Designing an antibody Fv against a (2Fe-2S)-binding protein

The target is a (2Fe-2S)-binding protein from Pseudomonadota: MPIVTFHKNGQTYRDEVAPKSNLVVRAGIKAYPYPHLQYQCGMGKCATCATRVLSGAEHLPPPNWKEKKQLGERLDQGWRLTCQLWIEHDIELQQD

The starting Fv and first reference, numbered sequentially along each chain, is: VH: QITLKESGPTLVKPTQTLTLTCTFSGFSLDDYYNFFSWIRQPPGKALEWLASIFPNDEKVYNPSLKSRLTVTKDTSKNQVVLTMTNMDPVDTATYYCARADFGVVLYWGQGTLVTVSS VL: DIQMTQSPSSLSTSVGDRVTITCRASQDSHFDLAWYQQKPGKAPKLLIYDDLHLGSGVASRFSGSGSGTDFTFTISSLQPEDVATYFCQQHLLFIATFGQGTKLEIK

Predicted starting complex, target first:
């Protein structure tokens, strides 16, 4: 079970998720990391769900075209669209 | 060349439970990070989304129908199954399974017409 | 819930004409609409999605525009094979909502 560490507004939250979990889908059904993760569209058409990946990025696939469009150079700074990520390994994310 | 095919009964009596199976080919459910949806279309009417199932087995249902719907998947058979309880003549529709990327349907099944009548 | 209002409900015009169909969403979901073509007895086919991207194998005469709550689908020069019903689609938080359709015919 992957452990997701989530930093928001100076607080740190941590819990397990099932493999192949999407954190925006989970927030939408009021599962961890609800209510802390901010998102809107849920489909890569905005950047509201963007998080900076502090650890675990080596396990993520290359950014897709939606992430390139919405994030641009922020991808080089470790940002990803959380709605586009399917979590299979431990990951540490920061939103703010 | 991903294909999806719906199977199940074409005639159901009121109050009965409908079970539809979607079988896919081209790739395995284990190899995909997309989700699958059930969508219906009453004759001459708009498409209506029913339910979706995600790679981690989480599910989302149309709120107006949630109490009547169950969706499951079997990755070993490349199948997704929809169950809808307490069928009524207003549920007469063509039922589609679909593969979607967050709200945009990329691949549709051929559809199966389910008629609900006495 | 997002409600989609599509206009017109039917349209009859000539080969070579420009066709315009509109959709209005009851609320802004921060993305463009998807547009589908459906021929009788067939499943819908994706034409336009996400920021005006054409679906695989879709002709360039098809285009979409608009944002927020007001969206337009255009066929620049109608062809005989374009006779179909056209639907818009938008979603909010993984809920898909479709327009009621526009039936397009050739005079």
């Amino acid at each position: 079970m992957p452990i997701v560490t989530f930093h928001k507004n100076g607080q740190t939250y941590r819990d397990e998720v099932a493999p192949k979990s999407n954190l925006v889908v989970r927030a939408g059904i009021k599962a961890y990391p609800y209510p802390h993760l901010q998102y809107q569209c849920g489909m890569g058409k905005c950047a509201t769900c963007a998080t900076r990946v502090l650890s675990g990025a080596e396990h993520l696939p290359p950014p897709n075209w939606k992430e390139k469009k919405q994030l641009g150079e922020r991808l080089d700074q470790g940002w990803r669209l959380t709605c586009q990520l399917w979590i299979e390994h431990d990951i540490e994310l920061q939103q703010d | 060349q991903i294909t999806l095919k719906e199977s199940g009964p074409t005639l159901v009596k009121p109050t009965q439970t409908l079970t539809l199976t979607c079988t896919f080919s081209g790739f395995s459910l284990d190899d995909y990070y997309n989700f699958f949806s059930w969508i219906r279309q009453p004759p001459g009417k708009a498409l209506e989304w029913l339910a979706s199932i995600f790679p981690n087995d989480e599910k989302v249902y149309n709120p107006s129908l949630k109490s009547r719907l169950t969706v499951t998947k079997d990755t070993s058979k490349n199948q997704v199954v929809l169950t809808m309880t307490n069928m009524d003549p207003v549920d007469t529709a063509t039922y589609y399974c679909a593969r979607a990327d967050f709200g945009v349907v990329l691949y549709w099944g051929q559809g199966t017409l389910v008629t609900v009548s006495s | 819930d997002i409600q989609m209002t599509q206009s017109p409900s039917s349209l009859s015009t000539s080969v070579g004409d420009r066709v315009t169909i509109t959709c209005r969403a009851s609320q802004d979901s921060h993305f463009d609409l998807a547009w589908y073509q459906q021929k009788p007895g067939k499943a819908p086919k994706l034409l336009i999605y996400d920021d005006l991207h054409l679906g695989s194998g879709v002709a360039s005469r098809f285009s979409g525009s608009g944002s927020g709550t007001d969206f337009t689908f255009t066929i620049s020069s109608l062809q005989p094979e374009d006779v179909a019903t056209y639907f818009c689609q938008q979603h909010l938080l993984f809920i898909a909502t479709f327009g009621q359709g526009t039936k397009l015919e050739i005079k």

Nothing here comes from the bench, as both structures and outcomes are computed predictions.

The first variant is light-chain Phe31→Tyr + Tyr49→Trp. Phe31 in CDR-L1 rests on target Met43, while framework Tyr49 has no steady partner. The variant ranks level with the reference, which stays. The new tyrosine lies against target Gln40 and Cys41, and the tryptophan grazes Lys66. CDR-L3 gains contacts, but heavy-chain Asp30 loses its backbone hydrogen bond to target Lys20, so the changes may cancel.

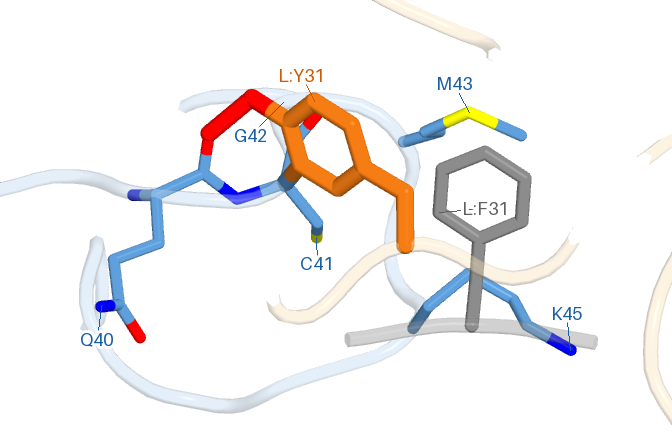
Light-chain Phe31→Tyr near target Gln40, Cys41 and Met43, with the old side chain gray, the new one orange and target residues blue. Here and below, any dashes link polar atoms that lie close in one sampled model; some don't hold up in repeat predictions, and the text doesn't count them.

Next comes heavy-chain Phe54→Tyr + Asn56→Tyr, in CDR-H2. Phe54 touches Val25 on a target helix, and Asn56 meets target Lys20 and hydrogen-bonds to Ser21. The pair ranks worse. The complex cannot be placed reliably, so crowding by the larger side chains is only a guess.

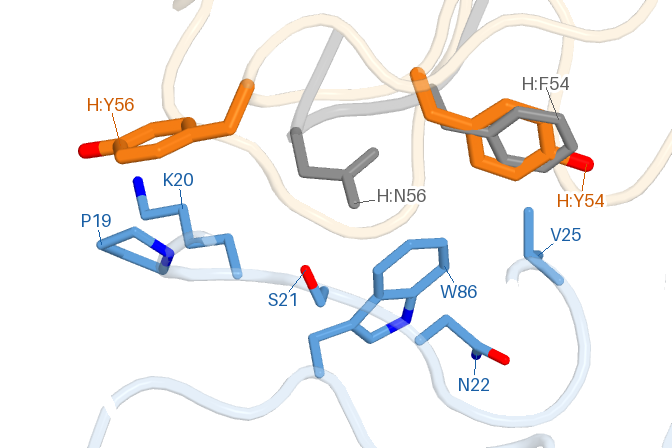
Heavy-chain Phe54→Tyr + Asn56→Tyr beside target Lys20, Ser21 and Val25.

Heavy-chain Asp101→Trp + light-chain Asp50→Met replaces two acids with hydrophobic residues. Asp101 has no steady contact, whereas Asp50 forms a salt bridge with target Lys66. The result is a large predicted loss, with no dependable pose. Removing negative charge near a lysine could be costly, as could adding bulk to CDR-H3.

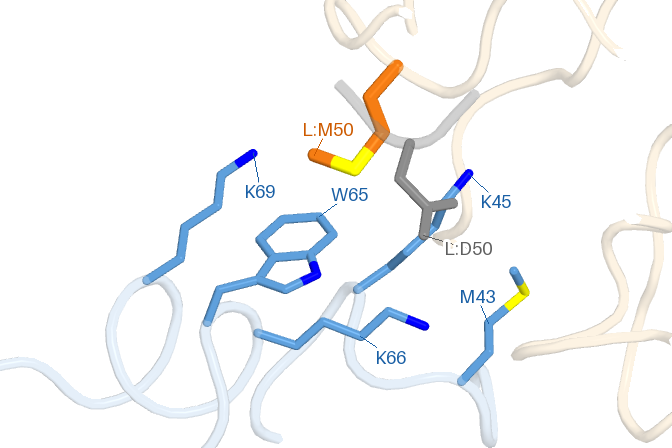
Light-chain Asp50→Met, laid onto the reference pose, near target Lys45, Trp65 and Lys66.

In heavy-chain Tyr33→Trp + Phe54→Ile + light-chain Ser29→Trp, three loops change. Tyr33 lies against target Trp86 and hydrogen-bonds to Glu88, Phe54 covers target Val25, and Ser29 brushes target Cys41. This variant is inferior by the score. Its geometry is uncertain, although losing the tyrosine hydroxyl or the flat phenylalanine ring might matter.

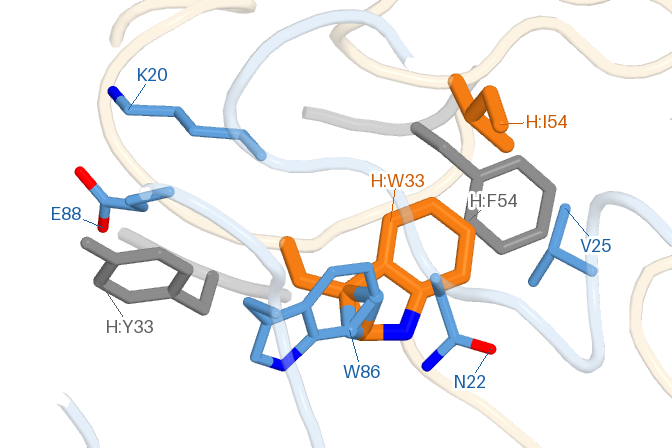
Heavy-chain Tyr33→Trp + Phe54→Ile with target Val25, Trp86 and Glu88.

Another variant combines heavy-chain Asp101→Gln + light-chain His30→Phe + Ala96→Glu. Of the old residues, only His30 has a steady partner, target Gln40. The combination ranks worse, and without a trustworthy pose the contacts cannot say why.

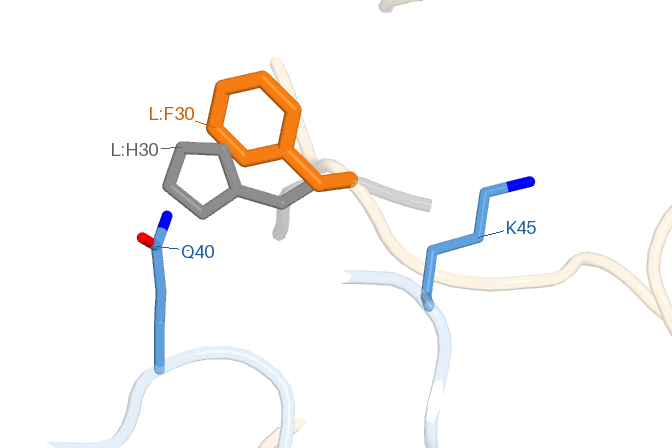
Light-chain His30→Phe near target Gln40 and Lys45.

Heavy-chain Phe102→Tyr + light-chain Ser29→Asn + Phe94→Asp follows. Phe102 leans on target Trp86, Ser29 skims target Cys41, and Phe94 sits against target Val25. A predicted loss results, and the new contacts are unresolved. Aspartate is a plausible culprit, since a charge beside valine gives up water without gaining a partner, but it is not tested alone.

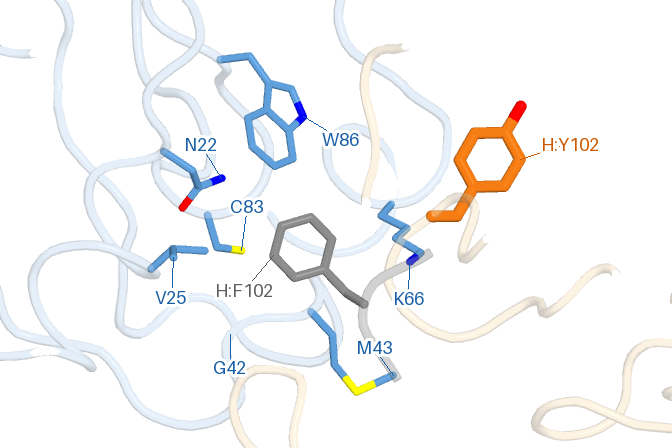
Heavy-chain Phe102→Tyr, laid onto the reference pose, near target Met43 and Trp86.

With heavy-chain Asp30→Asn + Tyr33→His + light-chain Asp51→Ser, all the swaps involve polar groups. Asp30 makes a backbone hydrogen bond to target Lys20, Tyr33 engages target Trp86 and Glu88, and Asp51 has no regular partner. The variant ranks far worse. No clear pose emerges, but the shorter histidine may fail to reach Glu88, and shedding acids may suit this lysine-bearing surface poorly.

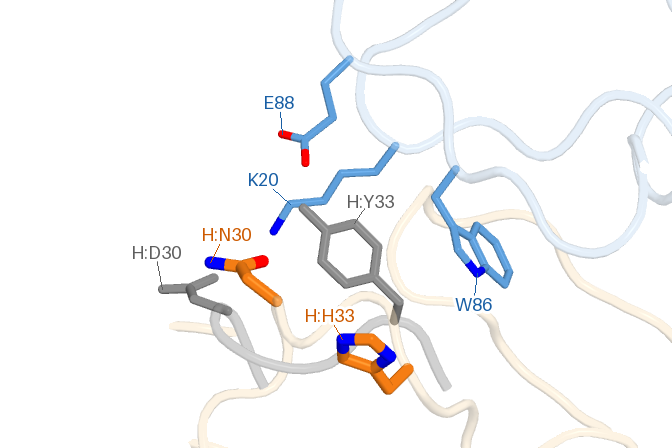
Heavy-chain Asp30→Asn + Tyr33→His, laid onto the reference pose, with target Lys20, Trp86 and Glu88.

Heavy-chain Glu58→Tyr + light-chain Tyr49→Leu pairs a loop swap with a framework swap. Glu58 forms a salt bridge with target Arg26 and touches Ile29, while Tyr49 makes no lasting contact. By the score, the pair is inferior. Its placement is unreliable, but tyrosine cannot supply the salt bridge, which may explain the loss.

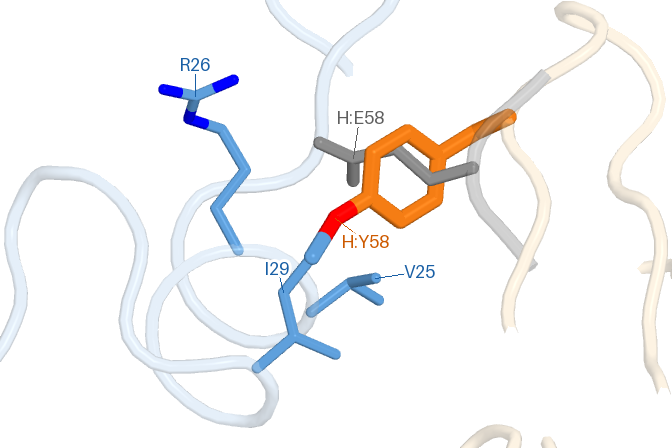
Heavy-chain Glu58→Tyr beside target Val25, Arg26 and Ile29.

Heavy-chain Asn56→Ser + Glu58→Asp shortens two CDR-H2 side chains, the first touching target Lys20 and Ser21, the second Arg26 and Ile29. The predicted gain is large, and this variant becomes the reference. Ser56 still touches target Ser21, without the hydrogen bond or the Lys20 contact, and Asp58 keeps both the salt bridge and the Ile29 contact. Shorter residues may let the loop settle more comfortably, though no added contact accounts for the gain.

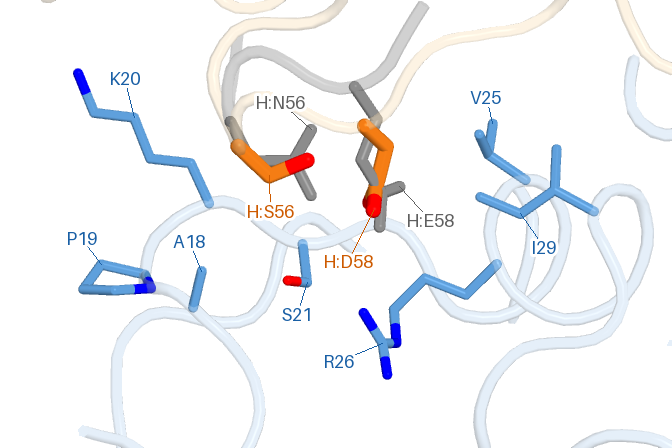
Heavy-chain Asn56→Ser + Glu58→Asp with target Lys20, Ser21, Arg26 and Ile29.

On that background comes heavy-chain Tyr33→Asp + Phe35→Trp + light-chain Leu92→His. Tyr33 contacts target Lys20, Trp86 and Glu88, Phe35 has no steady partner, and Leu92 grazes target Gln40. The ranking hardly moves, so the reference stays. Asp33 retains only target Trp86, which Trp35 also reaches, and His92 brushes target Gln40 and Cys41. Light-chain Asp32 gains a salt bridge to target Lys66 as light-chain Asp50 loses one to target Lys45. Gains and losses seem to balance.

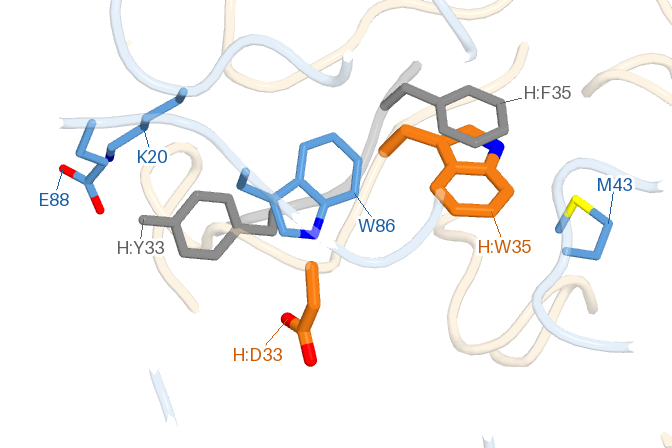
Heavy-chain Tyr33→Asp + Phe35→Trp near target Lys20, Met43, Trp86 and Glu88.

The next variant is heavy-chain Tyr32→Ser + Phe35→Trp + Val60→Leu. Neither aromatic residue contacts the target steadily, and Val60 rests on target Ile29. It ranks better, and all three swaps carry forward. Trp35 meets target Trp86, while Ser32 and Leu60 only skim target Lys20 and Ile29, respectively. Heavy-chain Pro55 also reaches Trp86, and light-chain Asp32 touches target Lys45 and pairs with Lys66. The larger ring may help when heavy-chain Tyr33 is kept, although its effect is not isolated.

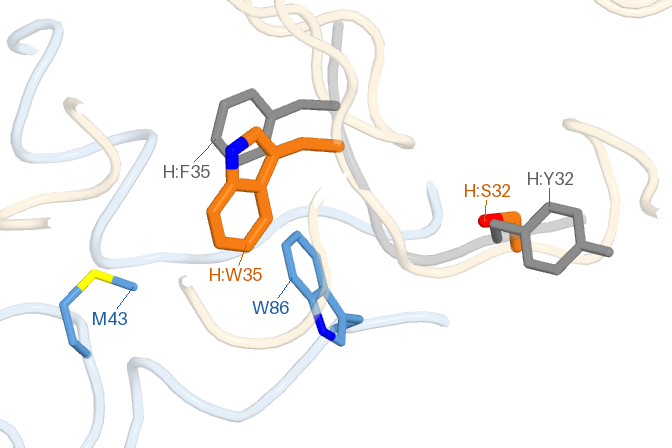
Heavy-chain Tyr32→Ser + Phe35→Trp with target Met43 and Trp86.

Light-chain Phe31→Ser + His91→Gly removes two rings, one grazing target Lys45 and the other resting on Met43. By the score it is a tie, and neither swap is kept. Ser31 faintly contacts both target residues, and Gly91 just reaches Met43. Light-chain Tyr49 takes over contact with target Trp65 from light-chain Asp50 and hydrogen-bonds to target Lys66, which may compensate.

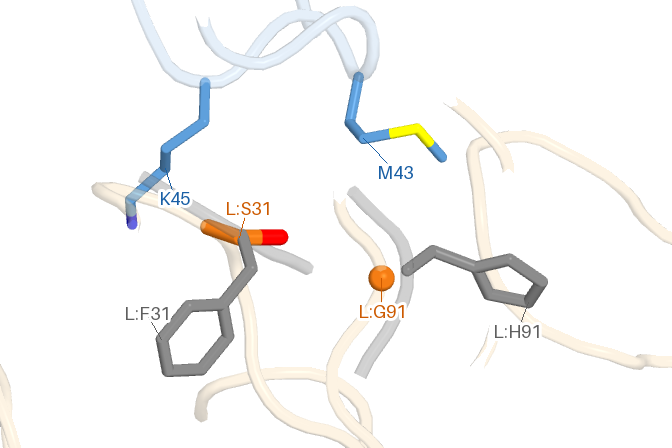
Light-chain Phe31→Ser + His91→Gly beside target Met43 and Lys45.

In heavy-chain Ser56→Asp + light-chain Leu93→Val, the serine touches target Ser21, and the leucine lies against target Tyr39 and Cys41, sharing a main-chain hydrogen bond with the latter. The variant is far inferior by the score. Val93 keeps only target Tyr39. Asp56 adds a contact with target Lys20 and a hydrogen bond to Ser21, and light-chain Asp50 pairs with target Lys66, so extra polar contacts do not guarantee a gain. Valine, branched close to the backbone, may disturb the Cys41 bond, while aspartate may restore the less favorable fit of the original asparagine.

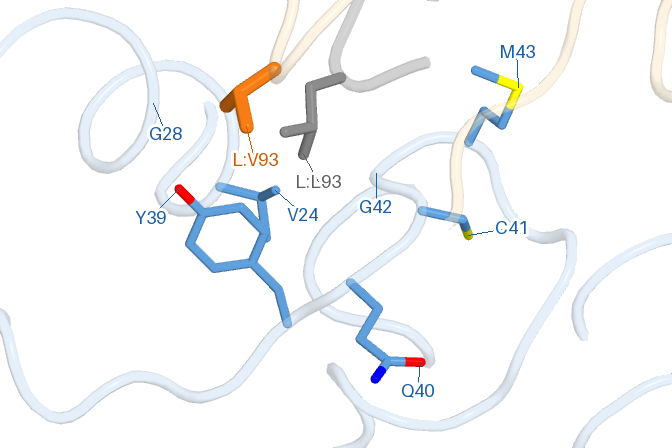
Light-chain Leu93→Val near target Tyr39, Gln40 and Cys41.

Heavy-chain Leu106→Asp + light-chain Leu92→His alters both CDR3 loops. Leu106 has no steady target contact, and Leu92 now rests on target Cys41. This pair is superior by the score and becomes the reference. His92 keeps that contact and Asp106 still has no partner, but heavy-chain Phe102 gains contacts with target Met43 and Trp86. An indirect adjustment of CDR-H3 is plausible, though neither swap can be credited alone.

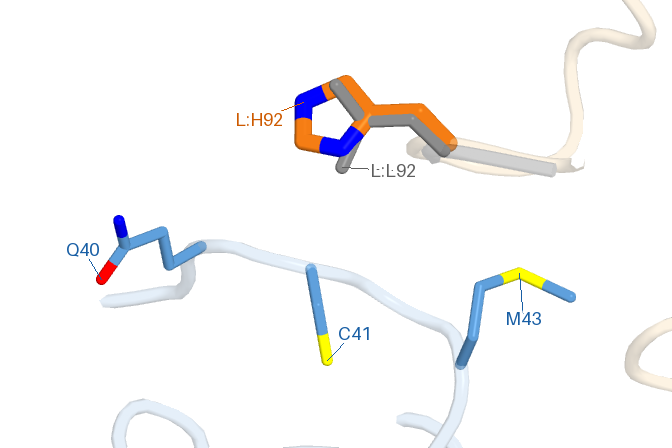
Light-chain Leu92→His with target Gln40, Cys41 and Met43.

Then comes heavy-chain Tyr33→Ile + Leu60→Val + light-chain His30→Val. Tyr33 spans target Lys20, Trp86 and Glu88, Leu60 meets target Ile29, and His30 lies against target Cys41, Lys45 and Cys46. The outcome is a predicted loss. Ile33 holds only Trp86, Val60 scarcely reaches Ile29, and Val30 gives up Cys46. Heavy-chain Trp35 and Phe102 also lose target Met43, suggesting that the smaller side chains leave a looser interface.

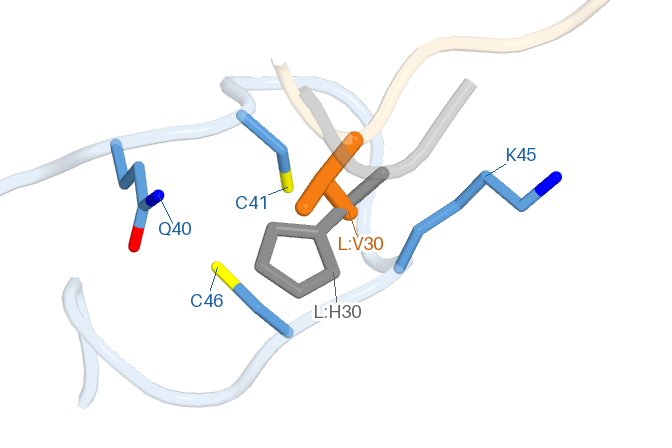
Light-chain His30→Val beside target Cys41, Lys45 and Cys46.

Heavy-chain Pro55→Ser + light-chain Ser29→Pro + Phe94→Leu removes one proline and adds another. Pro55 touches target Lys20 and Trp86, Ser29 brushes target Cys41, and Phe94 covers target Val24, Val25, Gly42 and Met43. It ranks far worse. Of these target partners, Ser55 keeps Lys20, Leu94 keeps Val25, and Pro29 has none. Heavy-chain Trp35 and Phe54 both lose target Trp86, and Trp35 loses Met43 too. The hydrophobic center appears to loosen, perhaps through both lost ring surface and altered loop shape.

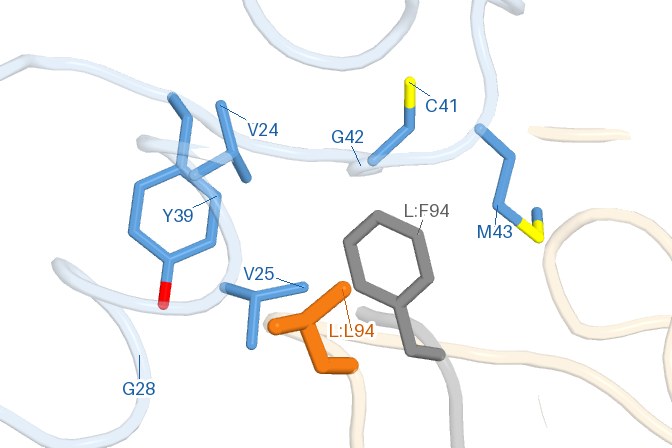
Light-chain Phe94→Leu among target Val24, Val25, Gly42 and Met43.

In heavy-chain Ser32→Trp + light-chain His91→Leu, the serine grazes target Lys20 and the histidine sits on target Met43. The score places this variant below the reference. Both replacements keep those contacts, but heavy-chain Trp35 loses target Met43 and heavy-chain Pro55 loses target Trp86. Glycine was tolerated earlier at light-chain 91, so disturbed neighbors seem a likelier cause than a need for histidine.

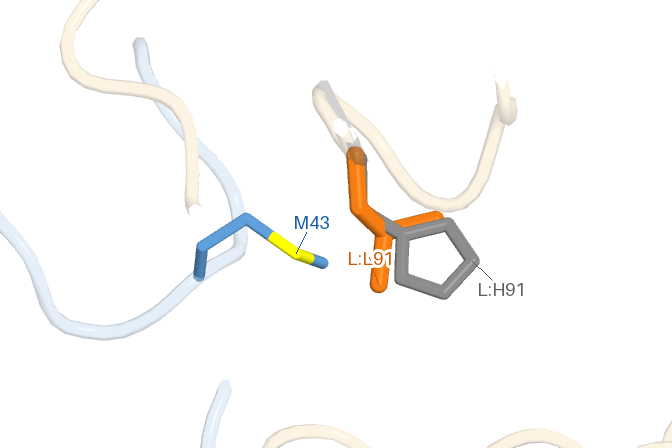
Light-chain His91→Leu beside target Met43.

Heavy-chain Asp31→Trp + light-chain Ser29→Trp enlarges residues that lightly touch target Lys20 and Cys41, respectively. The pair ranks worse. Each tryptophan makes only the same glancing contact, so the contacts do not explain the loss, though the rings may simply add exposed hydrophobic surface.

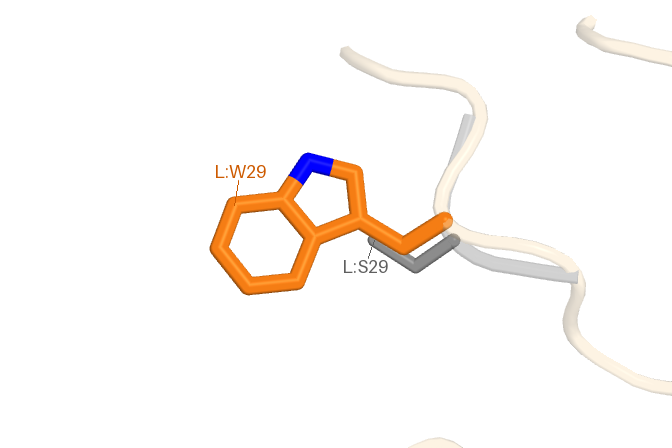
Light-chain Ser29→Trp, with no target residue close enough to be drawn.

The best design overall carries heavy-chain Tyr32→Ser + Phe35→Trp + Asn56→Ser + Glu58→Asp + Val60→Leu + Leu106→Asp + light-chain Leu92→His. It ranks far better than the start, and its interface is predicted with confidence.

Its sequence is: VH: QITLKESGPTLVKPTQTLTLTCTFSGFSLDDSYNWFSWIRQPPGKALEWLASIFPSDDKLYNPSLKSRLTVTKDTSKNQVVLTMTNMDPVDTATYYCARADFGVVDYWGQGTLVTVSS VL: DIQMTQSPSSLSTSVGDRVTITCRASQDSHFDLAWYQQKPGKAPKLLIYDDLHLGSGVASRFSGSGSGTDFTFTISSLQPEDVATYFCQQHHLFIATFGQGTKLEIK

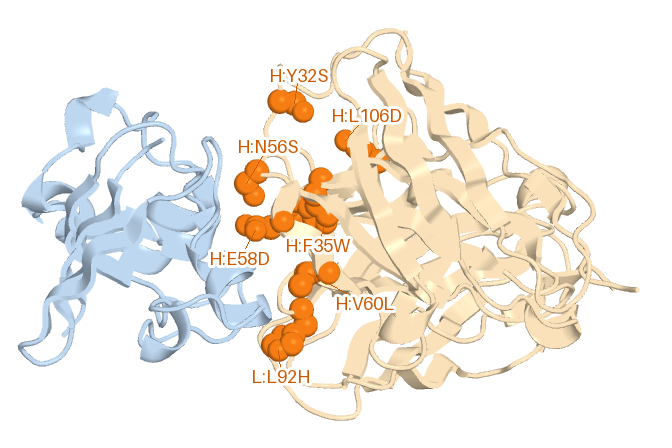
The whole final complex, with the target pale blue, the binder pale orange and side chains that differ from the start as orange spheres.

Against this target, the predictions favor a largely aromatic center over target Val25, Met43 and Trp86, supplied by heavy-chain Trp35, Phe54, Pro55 and Phe102 and light-chain Phe94. Heavy-chain Tyr33 extends it, offering a ring to target Trp86 and a hydrogen bond to Glu88. Along the target loop around Cys41, the preferred design uses light-chain His30, His92 and Leu93, including the leucine's main-chain hydrogen bond.

Around that center, the predictions favor short polar and acidic residues: heavy-chain Ser56 beside target Ser21, heavy-chain Asp58 facing target Arg26, and light-chain Asp32 and Asp51 facing target Lys45, with Asp32 also reaching Lys66. Light-chain 31 appears tolerant of different side chains. The combinations to avoid are those that shrink or charge the central hydrophobic residues, remove acids facing the target's basic residues, or put tryptophan at rim positions with little to touch. Because every variant changes several residues at once, these preferences are firmer for the combinations than for any single swap.